Biochemist: The target is a DUF3782 domain-containing protein from Thermoprotei.

Target sequence: MVIALREFSSLKEFIKSIDDEINELRKGLGELLRKLEEVRIRAEQERKIRELLSKLGRELPSALPNVIDFKNTRLILNPTPEQEVSSLEQAVESINNRVTYLQAIRKDLEVLGASDIEVKVVVIYVEGLPRIILLKM

Starting minibinder: MPRTAEEAVRDFDEANARFLAADEEDENEALPEAVAALRRYGRYFYENPDEEDPEHLIRFREGLANILKALQ

Modelled complex:
Amino acid sequence: MVIALREFSSLKEFIKSIDDEINELRKGLGELLRKLEEVRIRAEQERKIRELLSKLGRELPSALPNVIDFKNTRLILNPTPEQEVSSLEQAVESINNRVTYLQAIRKDLEVLGASDIEVKVVVIYVEGLPRIILLKM
Amino acid sequence: MPRTAEEAVRDFDEANARFLAADEEDENEALPEAVAALRRYGRYFYENPDEEDPEHLIRFREGLANILKALQ
Repeated sequence: MVIALREFSSLKEFIKSIDDEINELRKGLGELLRKLEEVRIRAEQERKIRELLSKLGRELPSALPNVIDFKNTRLILNPTPEQEVSSLEQAVESINNRVTYLQAIRKDLEVLGASDIEVKVVVIYVEGLPRIILLKM
Repeated sequence: MPRTAEEAVRDFDEANARFLAADEEDENEALPEAVAALRRYGRYFYENPDEEDPEHLIRFREGLANILKALQ
């Protein structure tokens, strides 16, 4: 668990930081979706080729094991297009969930109304997401 | 995850329709739902290639283009 603390001079400045992160995440999401589509096209082409060869009686051997699981991470050596698609889908899901969470926080803060009052805002981030908001009036 | 082609299409069409109909503020909430639906739709037909046809591919590509346009 990674904990970070940031201070803002107002709730408005904190909300702006949320909007800035959402915008940056949306840019990254677009890049991931474009790459995912490119890789999915390759994966579909590879599947069609394997099906054609199978119909001609030329079955390709099963892929050798290419995944090494360490304690904290996974190595995939020379990933197949399918392995790449699955990995990119996880990245897309992760970013999409983060955007959803940040949007929910922003909406919650709008319920408090527009705060023009400058108060010290201390935000505790856990795993890079705002978890606790301290208002010091 | 959709369990049938019909469910995948319905899930995608509903999320995409809300996204396309949304005004500026509602678009922000609808966009992640559209992305999630697109991902599930694409995964379903990738795992069920015998159920794929040109209509489903076109639907996927149009949905992706709409999402990418909104992300620009």

Structural biologist: All structures and binding changes here are computational predictions, not measurements.

Biochemist: What does N28T/L68T do to the binder?

Structural biologist: It ranks far lower than the start, which remains the baseline. Asn28 in helix 2 has a backbone hydrogen bond with target Gln103, and Leu68 in helix 3 rests against target Gly30, Leu33 and Arg34. The mutant cannot be placed reliably; threonine may be too short and polar to replace that leucine.

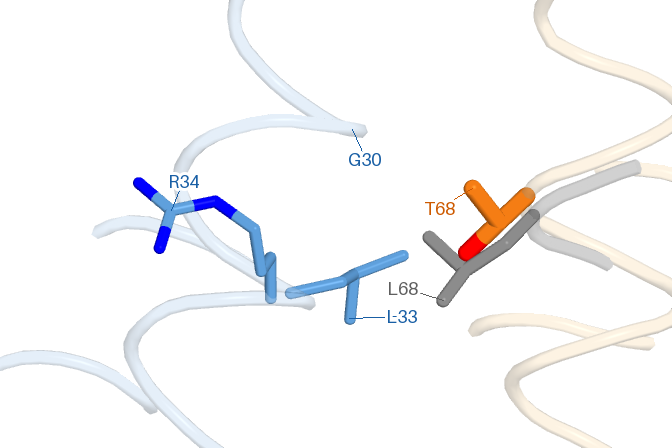
L68T beside target Gly30, Leu33 and Arg34, with the old side chain gray, the new one orange and target residues blue. In every panel, a dashed line is a polar contact in that particular model; the description keeps to bonds found in a majority of the models.

Biochemist: And R39M/N66D?

Structural biologist: A predicted gain, and the new baseline. In helix 2, Arg39 lies against target Glu89, whereas Met39 reaches target Leu36 and Val92, plausibly a good hydrophobic match. Binder position 66 makes no steady contact either way, though its contribution isn't isolated.

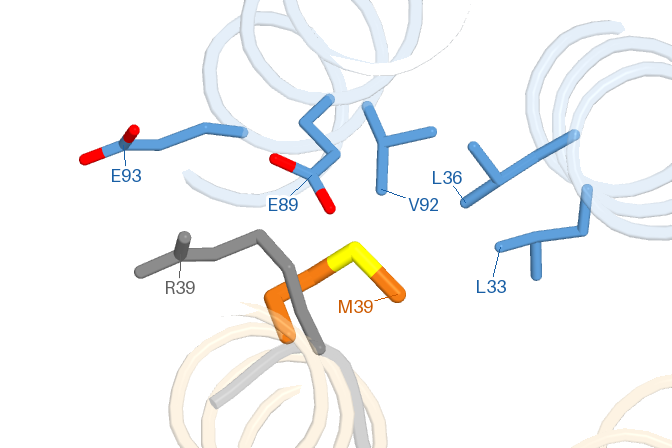
R39M among target Leu36, Glu89 and Val92.

Biochemist: What about M39Q/L64N?

Structural biologist: Computed binding goes up, so both carry forward. Gln39 trades methionine's packing for a hydrogen bond to target Arg40. In helix 3, Leu64's packing gives way to Asn64 hydrogen bonds with target Glu37 and the backbone of Leu33. Neutral amides may suit this charged stretch.

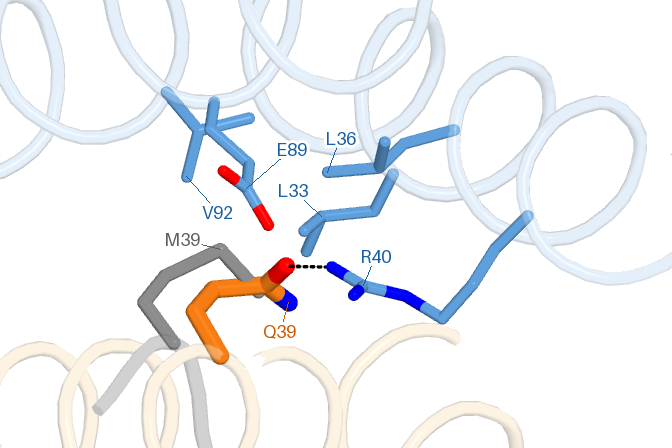
M39Q near target Leu36, Arg40 and Val92.

Biochemist: How does N28Q/E29Q/E47L/P49A fare?

Structural biologist: It ranks lower. Gln28 preserves the hydrogen bonds with target Arg26 and Gln103, but Gln29 gives up a salt bridge to target Lys107 and simply leans on Gln103. In the binder's loop, Ala49 only grazes target Arg47, where proline packs; Leu47 has no steady partner. The missing charge pair and packing could both matter.

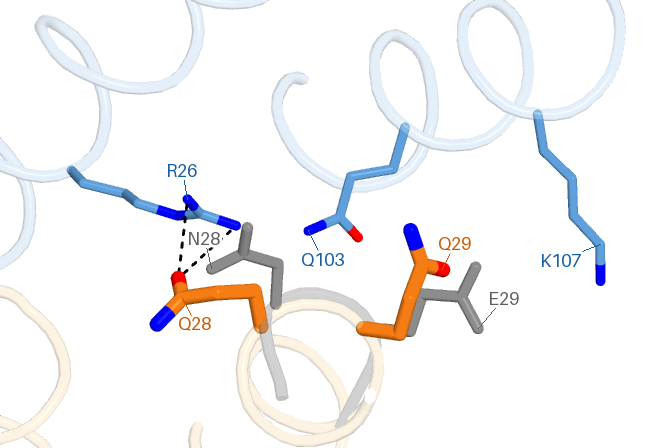
N28Q/E29Q with target Arg26, Gln103 and Lys107.

Biochemist: And G42R/E47K/L57Y/N64S?

Structural biologist: This is predicted to weaken binding. Arg42 in helix 2 pairs with target Glu37 but sits near the like-charged Arg40. Ser64 loses asparagine's hydrogen bonds, Tyr57 loses leucine's contact with target Glu44, and Lys47 finds no partner. Those costs may outweigh the new salt bridge.

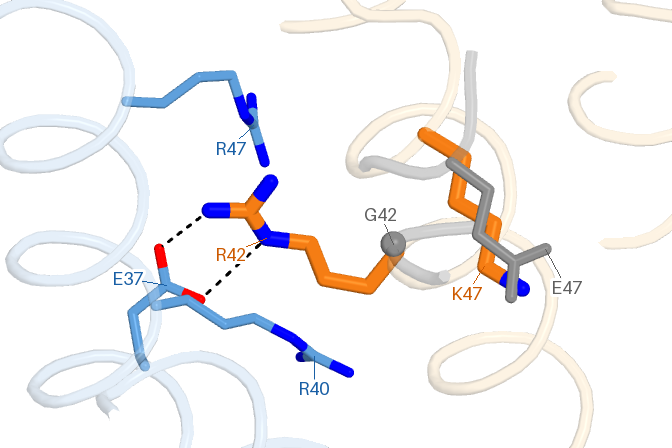
G42R/E47K with target Glu37, Arg40 and Arg47.

Biochemist: What happens with L31Y/Q39F/L57R/Q72Y?

Structural biologist: A large predicted loss, with no dependable binding arrangement. Phe39 cannot reproduce glutamine's hydrogen bond to target Arg40, and Arg57 replaces the leucine against target Glu44. The tyrosines add bulk where the binder only brushes target Arg26 and Arg34. The cause remains unresolved.

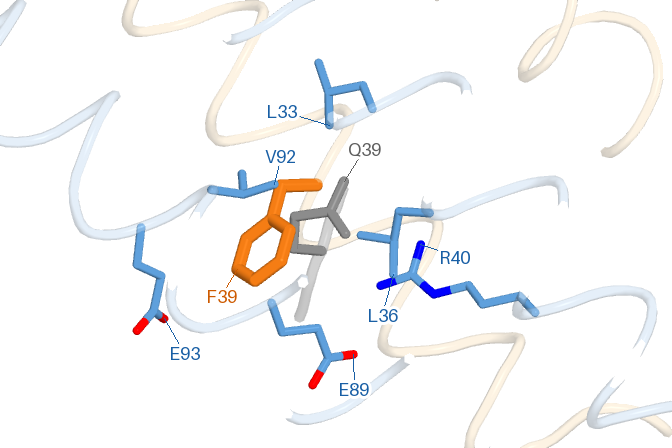
Q39F near target Leu36, Arg40 and Glu93.

Biochemist: And L71F/Q72H, at the binder's C-terminus?

Structural biologist: Computed binding goes down sharply. The baseline's Leu71 nestles against target Arg26 and Leu29, while its Gln72 hardly reaches target Arg34. A rigid ring may fit poorly at 71, but the mutant's placement is too uncertain to tell.

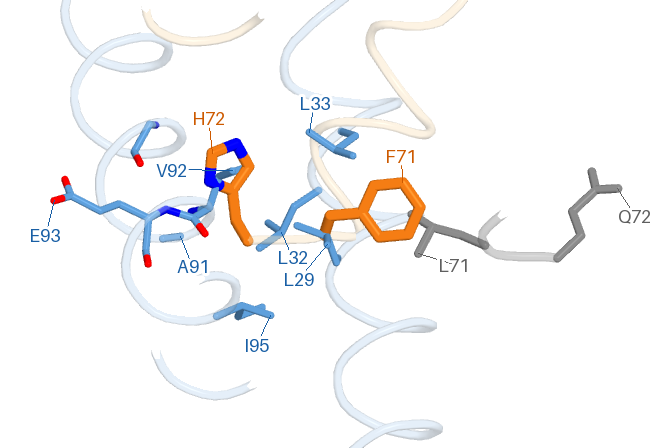
L71F/Q72H overlaid on the earlier pose, with target Leu29, Leu33 and Val92.

Biochemist: What about I67R/L71D?

Structural biologist: It ranks far lower and has no clear docking position. Both substitutions put charge into helix 3 near hydrophobic side chains: Ile67 skims target Leu33, and Leu71 meets target Leu29. Stripping water from charges there is probably costly.

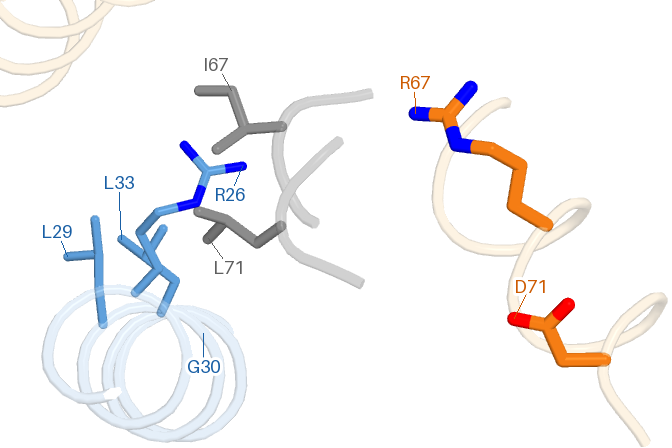
I67R/L71D overlaid on the earlier pose, beside target Arg26, Leu29 and Leu33.

Biochemist: How does L68V/A70Q compare?

Structural biologist: It is predicted to diminish binding greatly, leaving the geometry uncertain. Valine, shorter and less helix-friendly than leucine, may cover target Gly30 and Arg34 poorly. Binder Ala70 bonds to target Arg26 through its backbone, so that contact doesn't explain any effect of glutamine.

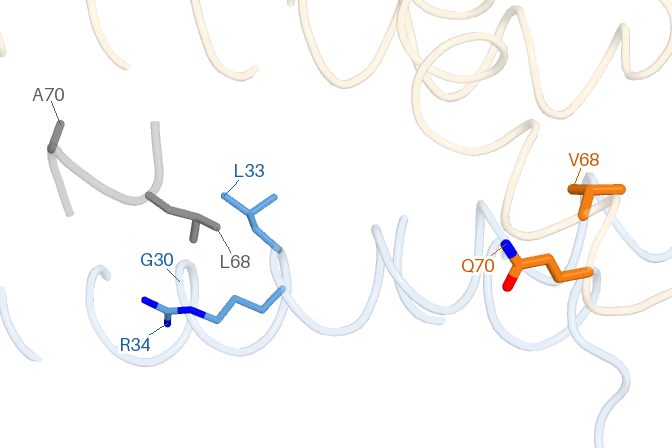
L68V/A70Q overlaid on the earlier pose, near target Gly30, Leu33 and Arg34.

Biochemist: And Q39F/Y46F/P49K/L57F?

Structural biologist: A steep predicted loss, without a trustworthy complex. Phenylalanine removes the groups through which binder Gln39 and Tyr46 hydrogen-bond to target Arg40 and Glu82, which may contribute. The other substitutions replace residues resting on target Arg47 and Glu44.

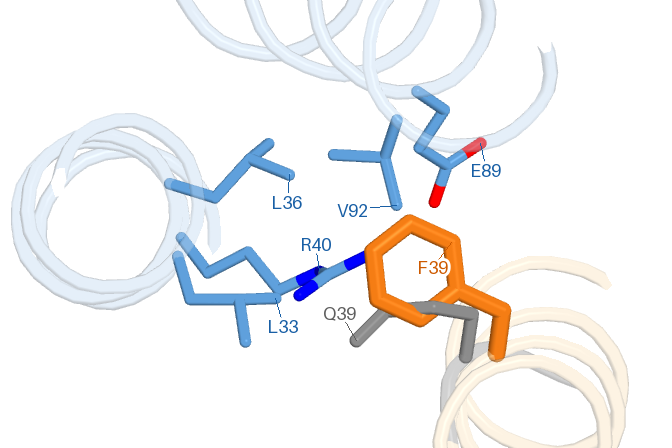
Q39F among target Leu36, Arg40 and Val92.

Biochemist: What does Q39H/Y46D/F60E/L71M do?

Structural biologist: The mutant ranks much lower, and its contacts are unreliable. In the baseline, Tyr46 lies across target Ala43, Glu44, Arg47 and Glu82, and Phe60 against target Glu37 and Arg40. Replacing these rings with acids probably sacrifices packing and invites repulsion, though His39 and Met71 may also contribute.

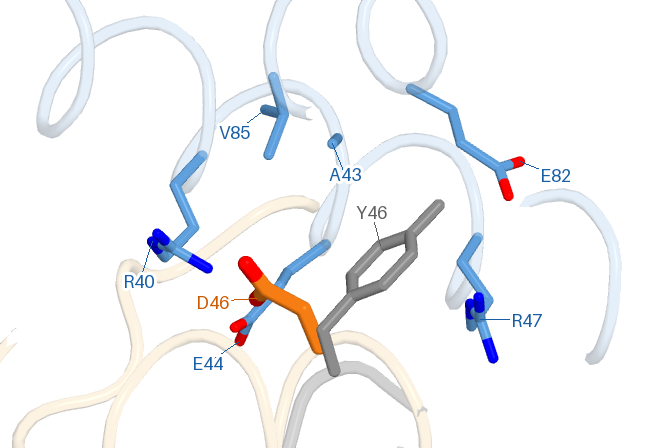
Y46D overlaid on the earlier pose, with target Glu44, Arg47 and Glu82.

Biochemist: And V35A/R43K?

Structural biologist: Computed binding goes far down, and no clear pose emerges. In helix 2, Val35 fits against target Leu29, Leu33 and Asn96, while Arg43 forms a salt bridge with target Glu89. Alanine may leave a gap, and lysine keeps the charge with less reach.

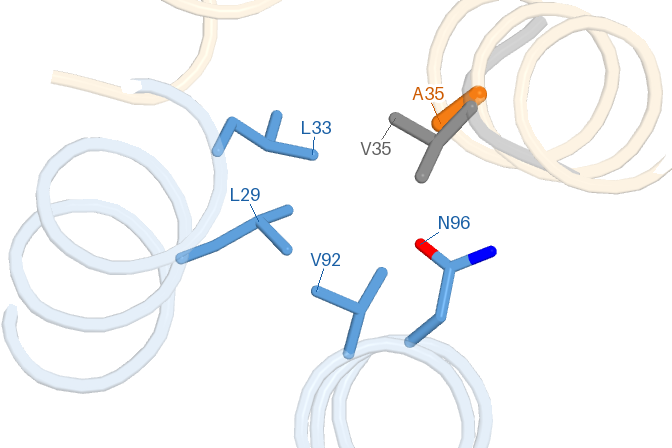
V35A overlaid on the earlier pose, among target Leu29, Leu33 and Asn96.

Biochemist: What about N28S/Q39E/G42A/L71R?

Structural biologist: It is predicted to weaken binding severely, with no settled placement. Ser28 shortens a hydrogen-bonding partner of target Arg26, and Arg71 brings like charge toward that same arginine. Near target Arg40, Glu39 adds charge and Ala42 adds bulk. Their effects can't be separated.

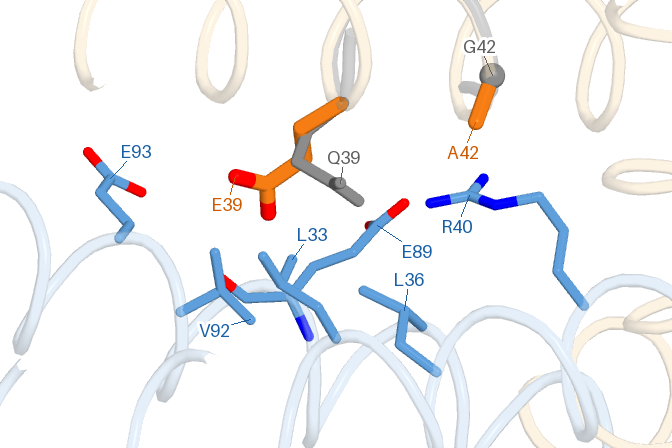
Q39E/G42A overlaid on the earlier pose, near target Arg40, Glu89 and Glu93.

Biochemist: How does E29D/A70G fare?

Structural biologist: It ranks far lower, with an uncertain interface. Asp29 may be too short for the salt bridge to target Lys107, and Gly70 may loosen the helix end whose backbone bonds to target Arg26.

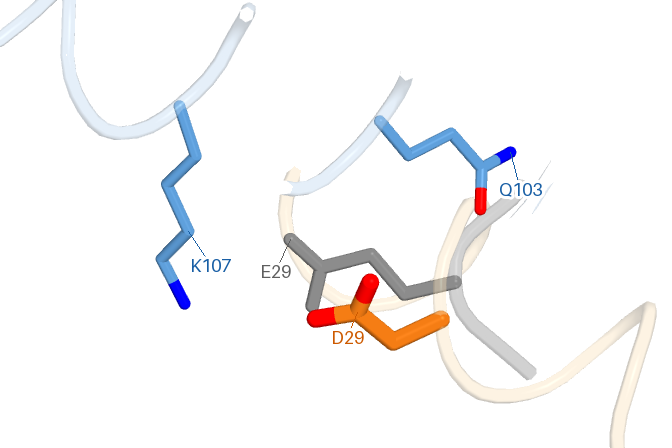
E29D overlaid on the earlier pose, beside target Gln103 and Lys107.

Biochemist: And R43S/P49Y?

Structural biologist: A large predicted loss. Ser43 removes a like charge near target Arg40 but forfeits the salt bridge to target Glu89. Tyr49 drops proline's contact with target Arg47, and binder Tyr46 shifts off target Ala43 and Glu44. New packing elsewhere apparently doesn't compensate.

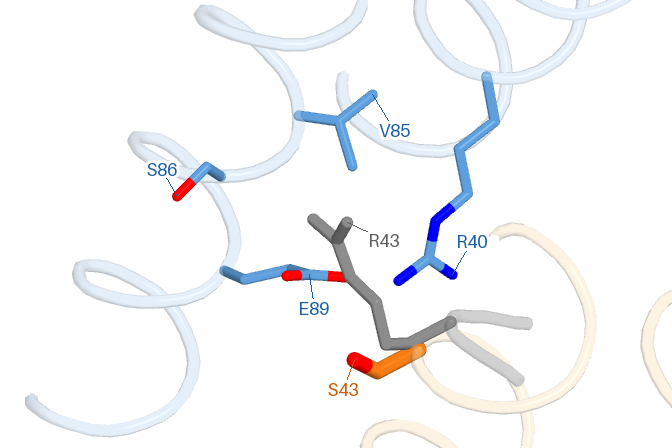
R43S with target Arg40, Val85, Ser86 and Glu89.

Biochemist: What about N28K/Q39M/Y46R/I58R?

Structural biologist: It is predicted to strengthen binding and becomes the baseline. Arg46 leaves tyrosine's site around target Ala43 to lie along target Val85 and Ser86, forming salt bridges with Glu82 and Glu89. Met39 exchanges the bond to target Arg40 for packing against target Leu36, Glu89, Val92 and Glu93, and binder Arg43 gains a bridge to that Glu93.

Lys28 keeps the backbone bond with target Gln103 but loses the bond to target Arg26; position 58 has no steady contact before or after. Better pairing with the acidic patch plausibly helps, though no substitution is isolated.

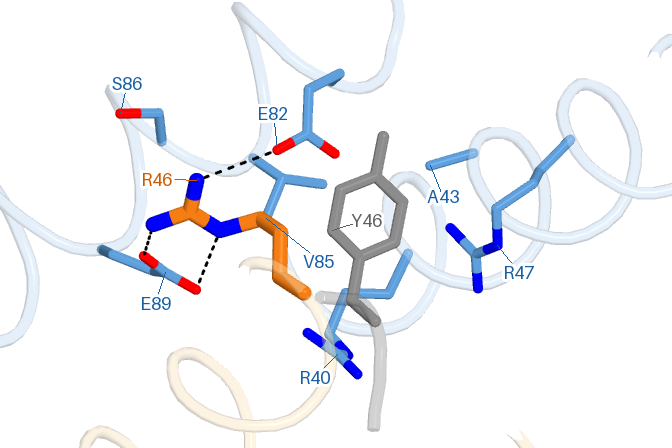
Y46R among target Ala43, Glu82, Val85, Ser86 and Glu89.

Biochemist: And L31K/L68N?

Structural biologist: Computed binding goes down steeply, and the mutant can't be positioned with confidence. Lys31 puts positive charge where leucine grazes target Arg26, while polar Asn68 may lose leucine's fit against target Gly30 and Arg34.

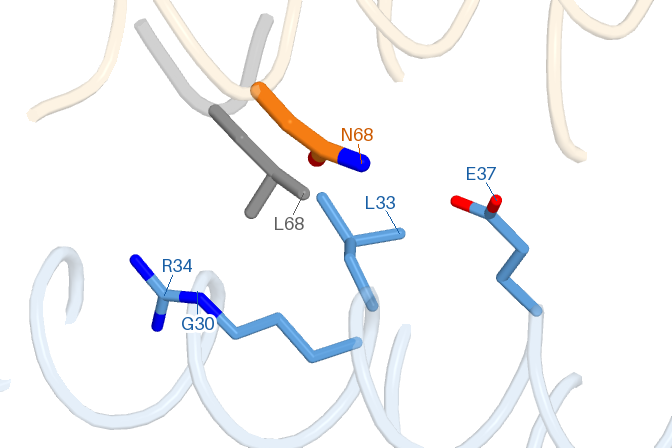
L68N overlaid on the earlier pose, beside target Gly30, Leu33 and Arg34.

Biochemist: Which design ranks highest overall?

Structural biologist: The one carrying N28K/R39M/Y46R/I58R/L64N/N66D. It ranks far higher than the start and has a confidently predicted interface.

Its sequence: MPRTAEEAVRDFDEANARFLAADEEDEKEALPEAVAALMRYGRYFRENPDEEDPEHLRRFREGNADILKALQ

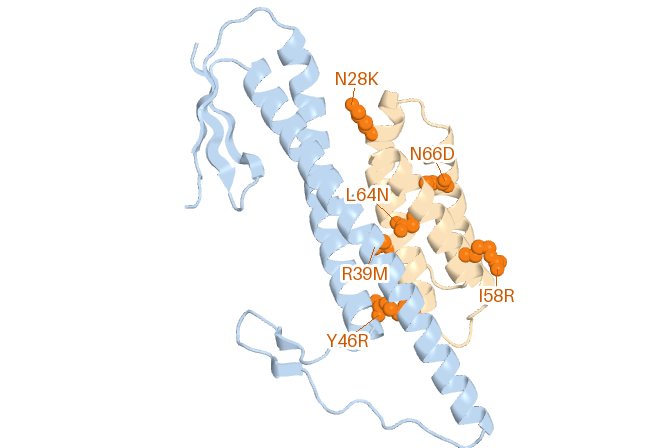
The final complex, with the target pale blue, the binder pale orange and side chains that differ from the start as orange spheres.

Biochemist: So what does this target want from a binder?

Structural biologist: On binder helix 2, the predictions favor arginines at 43 and 46 facing the target's acidic Glu82, Glu89 and Glu93, and glutamate at 29 for target Lys107. Between them, Val35 and Met39 cover hydrophobic surface, although glutamine can also serve at 39.

On helix 3, they favor Asn64 for hydrogen bonding, with Phe60, Leu68 and Leu71 for packing. Every mutant replacing one of those three hydrophobic residues ranks far lower, as do those with a ring or an acid at 39. Since substitutions always come in groups, these preferences are inferences, but they argue against shortening salt-bridge partners, shrinking or charging the packing residues, and placing acids beside the target's glutamates.